User: The target is the Rib/alpha-like domain-containing protein from Lactobacillus jensenii.

Target sequence: MTQRVETDSHGQLPENADSGIKNLGDLPEGTHAVWGQGAQTIVDGMKPGETKDVPATIEFPDGSTKDVTIPVYKTSTRDQGTLNLPTDKVPVDDTKHITDEDKGKVIDNVKKSNPDKDITDAHVDDDGTFHGKVDGQDVVVPGTETVVEKQKESLNPPTDKVPVDDTKHITDEDK

Starting antibody Fv, numbered sequentially along each chain: VH: QVQLQQSGAELVKPGASVKLSCKASGYDFTDYIMNWVRQRPEQGLEWIGWIYLKYDLTQYNEKFKGKATLTTDTSSSTAYMQLSRLTSEDSAVYFCARVQNDNTFGYWGQGTLVTVSA VL: DIVMTQSPATLSVTPGDRVSLSCRASQSIRHLLHWYQQKSHESPRLLIKYASKLASGIPSRFSGSGSGSDFTLSINSVEPEDVGVYYCQNMKTDPTTFGAGTKLELK

Predicted structure:
């Protein structure tokens, strides 16, 4: 009997197939499993969120084997490559020439809205566009979503939220 | 029982293409990876690539990309390898081999001799 | 690519001899190594899987040992029908790679 194996966040299989064997501890001591030819290549061709049967073999300590297939789940896009838009925009004097202090606030706001993401190489352009990497993939948040020009005639600007039609994702360029 | 029957010997001119076949029987053709291996005269074995119909996947040894193209015909349980732009360096015996789930090449075809001669 | 080095290139034997054939990988492949026998004018035949497990139908005079990067195929009493070329295969990595072979011949 087999059970589902999940790839790591980079789409890599575990070194061996032991975690795909249900009740491995009930089998003879020294039983283990190995992945079949092309196992990682099959996974590399999967889209995130897919599950496919991947060839493997159980090796018993007496030298006998049993061919199996193990369902492998490739980590979904909810687990990588997509940033939530910041809930707060940084008020600035000029949306085309933001200060280094305001760039830092943009970075903080993006991280605040993505607390479960490990964002590396974070930096911000002069127009407020955020750049970074999640799991080695480039991610971008446009300056229109990170900064807003200060209102000169109002003490209480209308800043409650971004437009609700956010079906675009910043990181879809990795296809 | 598993059997792999390969097509007959080929004599071709440089620059031509040839399409070799490997007809499988005794198992569900879509469930197993089919490998291709080259053996040049007085030389060892070289892996060319594999095809896995279940997921419509191929993988090639980098050395053979652009040289070899692997396809299948499910209705006849036949794997094909097309070799293009042949030179004398392509003269060899070509084998198909089915991998078992445990990474072994347990079943081999009888081999197809390809001779490239002007 | 992992380079598989087999030695000797040729081994001349007398029936009844005990022989050992060496295969070394350029880096560790754990136990993911297979041995094949190829007789003249035939396809390769699987002998040993995972370094040490005898394949179905293979006589018990054949055995394999080793792990990591150093592997040995042994024949404890060579028979005339054992003449042929023996190949080791790395199956840990893509591409899978074969050694250049050891030719076993009778004196």
């Amino acid at each position: 009997m087999t059970q589902r194996v999940e790839t790591d966040s980079h789409g890599q299989l575990p070194e061996n197939a032991d975690s795909g064997i249900k009740n491995l501890g009930d089998l003879p001591e020294g039983t283990h499993a190995v992945w079949g030819q092309g196992a990682q290549t099959i996974v590399d061709g999967m889209k995130p969120g897919e599950t496919k049967d991947v060839p493997a073999t159980i090796e018993f300590p007496d030298g006998s084997t049993k061919d199996v297939t193990i369902p492998v789940y490739k980590t979904s896009t909810r687990d990588q490559g997509t940033l939530n838009l910041p809930t707060d925009k940084v008020p600035v004097d000029d949306t085309k020439h933001i200060t280094d202090e305001d760039k830092g606030k943009v970075i903080d706001n993006v991280k605040k809205s993505n607390p479960d993401k490990d964002i590396t190489d974070a930096h911000v352009d002069d127009d407020g566009t955020f750049h970074g990497k999640v799991d080695g993939q480039d991610v971008v948040v446009p300056g229109t979503e990170t900064v807003v020009e200060k209102q000169k005639e109002s003490l209480n600007p209308p800043t409650d939220k971004v437009p609700v039609d956010d079906t675009k994702h910043i990181t879809d360029e990795d296809k | 029982q598993v059997q792999l029957q390969q097509s007959g010997a080929e004599l071709v001119k440089p620059g031509a293409s040839v399409k070799l076949s490997c007809k499988a029987s005794g198992y569900d053709f879509t469930d197993y990876i089919m490998n291709w291996v080259r053996q040049r005269p007085e030389q060892g074995l070289e892996w060319i690539g594999w095809i896995y119909l279940k997921y419509d996947l191929t993988q090639y040894n980098e050395k053979f990309k652009g040289k070899a193209t692997l396809t299948t015909d499910t209705s006849s349980s036949t794997a094909y390898m097309q070799l293009s732009r042949l030179t004398s360096e392509d003269s060899a015996v070509y084998f198909c081999a089915r991998v078992q789930n445990d990474n072994t090449f347990g079943y081999w075809g009888q081999g197809t001799l390809v001779t490239v001669s002007a | 690519d992992i380079v598989m080095t087999q030695s000797p290139a040729t081994l001349s034997v007398t029936p009844g001899d005990r022989v050992s054939l060496s295969c070394r990988a350029s880096q560790s492949i754990r136990h993911l190594l297979h041995w094949y026998q190829q007789k003249s004018h035939e396809s390769p035949r699987l002998l040993i899987k995972y370094a040490s497990k005898l394949a179905s139908g293979i006589p018990s005079r054949f055995s394999g040992s080793g792990s990591g990067s150093d592997f040995t195929l042994s024949i404890n009493s060579v028979e005339p029908e054992d003449v042929g070329v023996y190949y080791c295969q790395n199956m840990k990595t893509d591409p899978t790679t074969f050694g250049a072979g050891t030719k076993l011949e009778l004196k």

Reply: All structures and outcomes here are computed predictions, with no experimental confirmation.

User: What does heavy N103D do in CDR-H3?

Reply: Predicted binding is sharply reduced. Heavy N103 hydrogen-bonds to the backbone of target W35 and Q37 and rests against G36, while the variant has no reliable pose. Aspartate has a similar shape but is charged and lacks the amide's hydrogen-bond donor, which the target backbone probably needs.

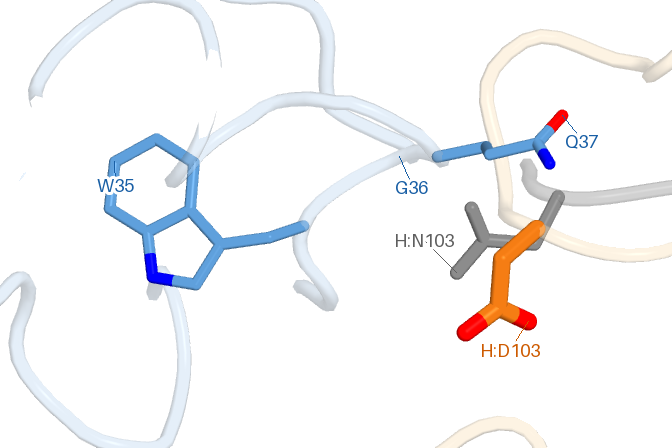
Heavy N103D is shown with the old side chain gray, the new one orange, and target W35, G36 and Q37 blue. Here and below, any dashes link polar atoms that lie close in one sampled model; only those that persist from model to model count as bonds in the text.

User: And light K49R, in the framework?

Reply: Predicted binding is essentially unchanged. Lysine and arginine both only graze target T65. Light K53 loses its contact with target G63, at no evident cost.

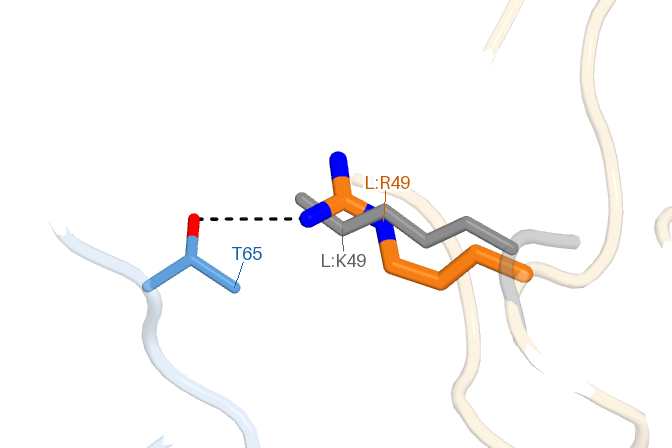
Light K49R appears with target T65.

User: What about light D94R in CDR-L3?

Reply: The calculation strongly disfavors it. Light D94 makes only marginal contact with target T41, and with arginine the complex cannot be placed confidently. That small contact does not explain the loss, though reversed charge or added bulk may contribute.

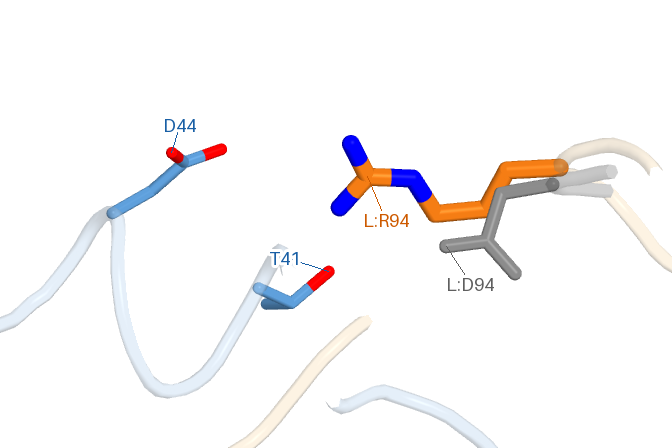
Light D94R is laid onto the earlier design's pose, with target T41 and D44.

User: How does light M91Q fare in the same loop?

Reply: The modelled interaction gets weaker. Light M91 packs against target Q37, which the new glutamine hardly reaches. A flexible, nonpolar side chain seems to cover Q37 better than another amide does.

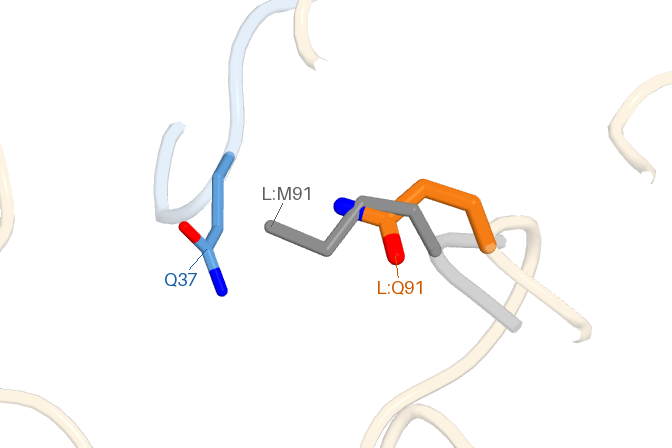
Light M91Q is drawn with target Q37.

User: What happens with light K53H in CDR-L2?

Reply: The calculation has no real preference, so the starting design remains the reference. Light K53 touches target G63. Histidine keeps that contact, hydrogen-bonds to the G63 backbone and reaches target D62, while heavy L57 picks up target T41. These additions bring no clear predicted benefit.

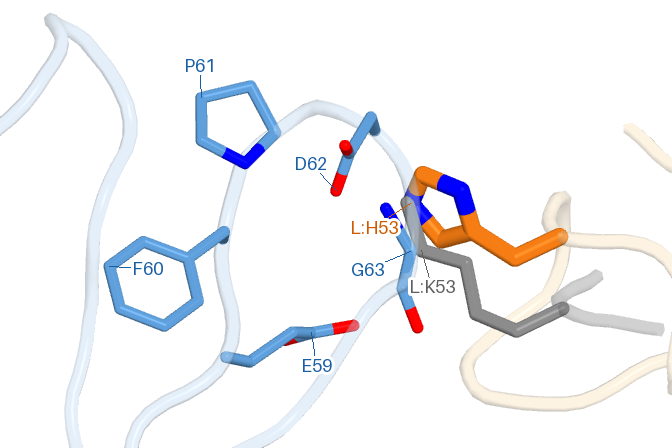
Light K53H is shown with target E59 through G63.

User: And light L32F in CDR-L1?

Reply: Predicted binding stays about level. Light L32 skims target V34, and the larger phenylalanine packs against it, but the closer contact makes little difference and leucine stays.

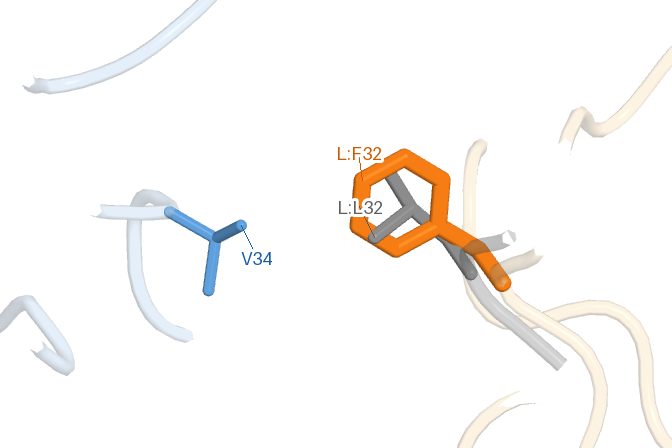
Light L32F appears with target V34.

User: What does heavy N35L do in CDR-H1?

Reply: The modelled interaction gets much weaker. Heavy N35 hydrogen-bonds to target Q37, and the variant yields no dependable pose. Leucine is close in size but has no polar group, so it may leave the glutamine without a partner.

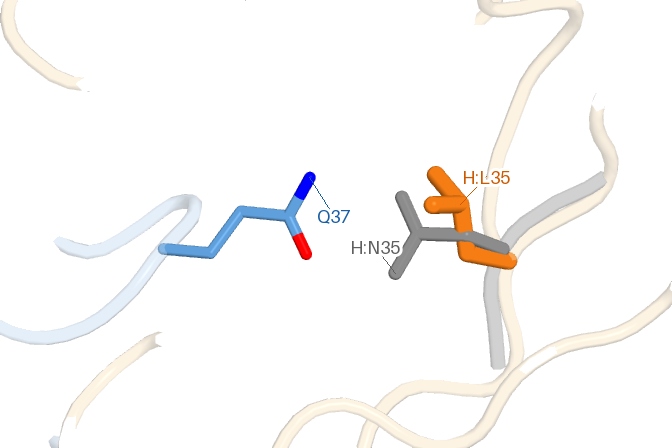
Heavy N35L is overlaid on the earlier design's pose, with target Q37.

User: How about heavy N35D?

Reply: This is also strongly disfavored by the calculation, and the pose again becomes uncertain. Aspartate can accept hydrogen bonds, so the loss suggests that pairing with target Q37 needs a donor, or that a negative charge is poorly tolerated here.

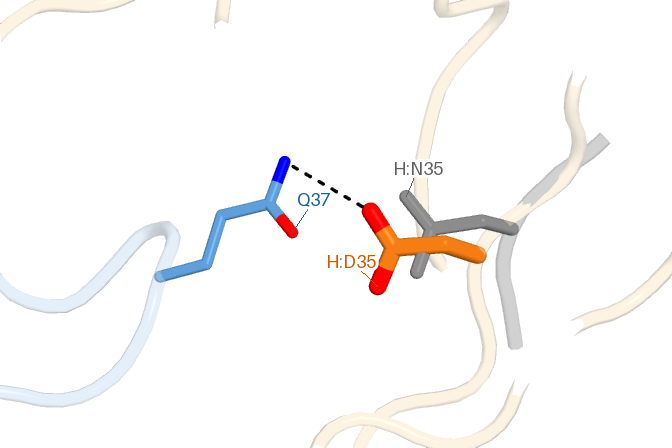
Heavy N35D is drawn with target Q37.

User: And heavy N35S?

Reply: Predicted binding is greatly reduced, with no trustworthy pose. Serine is neutral and can donate or accept, but is probably too short to replace the bond to target Q37. Together, these mutations suggest that both the reach and the neutral amide of asparagine matter.

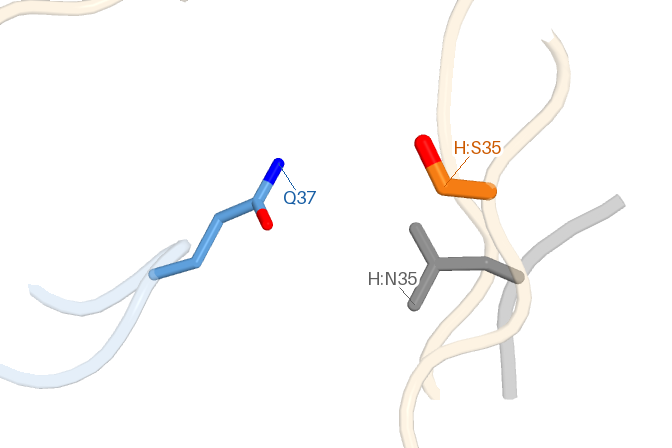
Heavy N35S is shown with target Q37.

User: What comes of light Y50F in CDR-L2?

Reply: Predicted binding is improved, and this variant becomes the reference. Either ring lies against target V34 and E59, but with phenylalanine, neighboring light K49 gains a hydrogen bond to target T65. Removing the hydroxyl may let that neighbor settle, or spare the cost of partly burying a polar group.

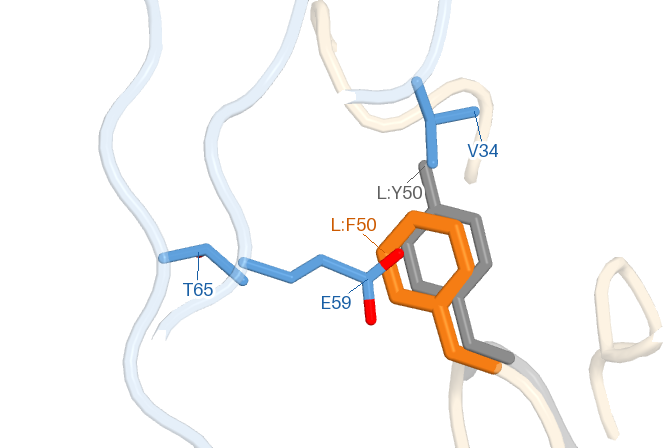
Light Y50F appears with target V34, E59 and T65.

User: What does light K53L do on that background?

Reply: The modelled interaction gets stronger, so the reference now carries light Y50F+K53L. Leucine contacts target G63 just as lysine does, leaving the gain unexplained by contacts. An aliphatic side chain may sit more comfortably against glycine than polar lysine or histidine, although the histidine variant still has light Y50.

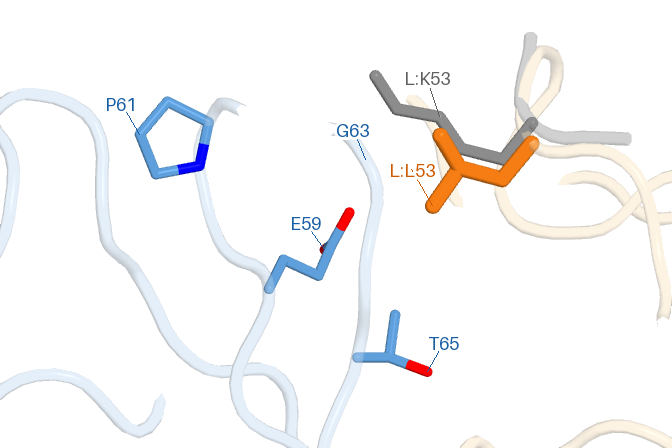
Light K53L is drawn with target E59, P61, G63 and T65.

User: How does heavy F105Q fare in CDR-H3?

Reply: It is heavily disfavored by the calculation. Heavy F105 only brushes target Q37, and glutamine makes no consistent target contact. Nearby, heavy N101 loses its hydrogen bond to the backbone of target V68, heavy D102 moves away from the like charge of target D67, and heavy N103 trades packing on target Q37 for a bond to its backbone. The ring probably supports the loop's shape.

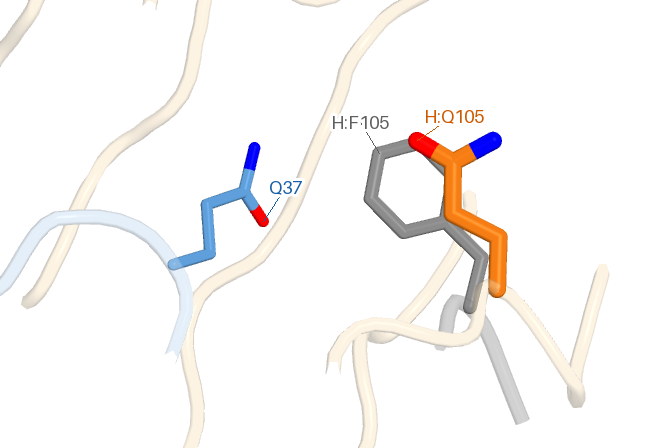
Heavy F105Q is shown with target Q37.

User: What about heavy N35L on the current reference?

Reply: Once more, predicted binding falls steeply. Leucine cannot make the hydrogen bond from heavy N35 to target Q37, and no convincing pose emerges. The light-chain mutations apparently cannot compensate.

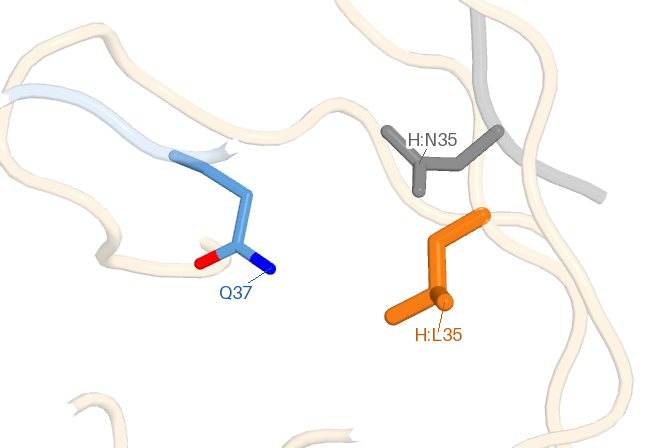
Heavy N35L appears with target Q37.

User: And heavy F105V?

Reply: The modelled interaction becomes far weaker. The faint contact with target Q37 goes, as do the packing of heavy V99 on target Q37, that of heavy N101 on target P55, and the hydrogen bond from heavy Q59 to target T41. Since neither glutamine nor nonpolar valine substitutes, the position seems to need the ring's bulk and shape.

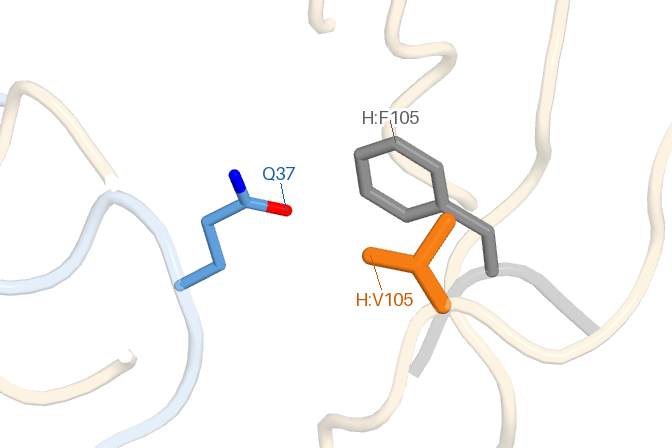
Heavy F105V is drawn with target Q37.

User: What does light F50W do?

Reply: Predicted binding is reduced by a wide margin. In the current reference, light F50 lies against target V34, T57 and E59, and tryptophan does too. Elsewhere, heavy N101 loses its packing on target P55 and its bond to the V68 backbone, and heavy D102 no longer packs against target T57.

New hydrogen bonds join heavy N101 to target T57 and heavy N103 to target Q37, and light K92 forms a salt bridge with target E15, but these do not make up the difference. A ring larger than phenylalanine or tyrosine may push CDR-H3 into a poorer fit.

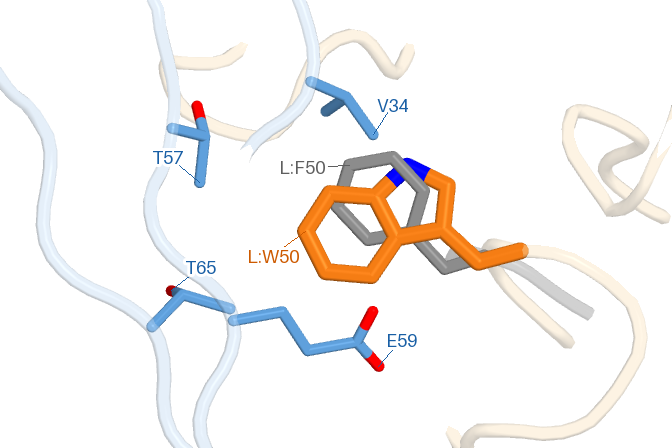
Light F50W is shown with target V34, T57, E59 and T65.

User: Which design is best overall?

Reply: It is light Y50F+K53L, with a confidently modelled interface and predicted binding much improved over the start.

Its sequence: VH: QVQLQQSGAELVKPGASVKLSCKASGYDFTDYIMNWVRQRPEQGLEWIGWIYLKYDLTQYNEKFKGKATLTTDTSSSTAYMQLSRLTSEDSAVYFCARVQNDNTFGYWGQGTLVTVSA VL: DIVMTQSPATLSVTPGDRVSLSCRASQSIRHLLHWYQQKSHESPRLLIKFASLLASGIPSRFSGSGSGSDFTLSINSVEPEDVGVYYCQNMKTDPTTFGAGTKLELK

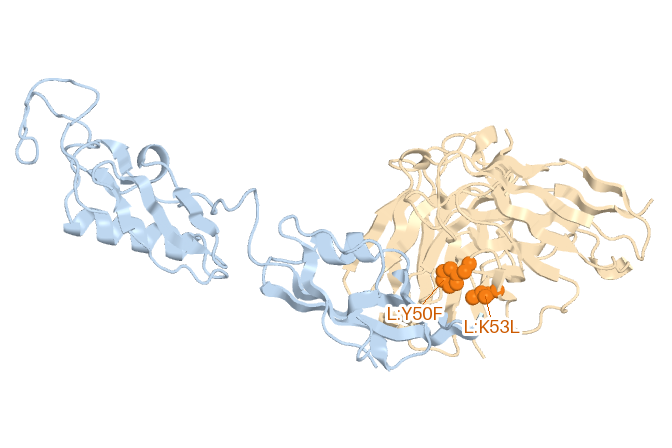
The whole final complex shows the target in pale blue, the binder in pale orange, and light Y50F+K53L as orange spheres.

User: What does this target want from a binder?

Reply: The predictions favor a close fit around target Q37. Neutral amides supply the hydrogen bonds, from heavy N35 to Q37 and from heavy N103 to the nearby target backbone, while heavy I33, W50 and V99 and light M91 provide nonpolar packing. Heavy F105 appears to brace this region and is best kept as phenylalanine.

Around that center, heavy Y52, Y55 and L57 cover target I42, heavy N101 bonds to the backbone of target V68, light R30 pairs with target E15, and light H31 bonds to target E59, though no variant probes these positions. The predicted gains come from CDR-L2, with phenylalanine at light 50 against target V34, T57 and E59, and leucine at light 53 against target G63.

The calculation disfavors replacing heavy N35 or N103, shrinking heavy F105, and placing glutamine at light 91, arginine at light 94 or tryptophan at light 50. Extra contacts alone do not ensure better predicted binding, and a residue that scarcely meets the target may still be costly to change.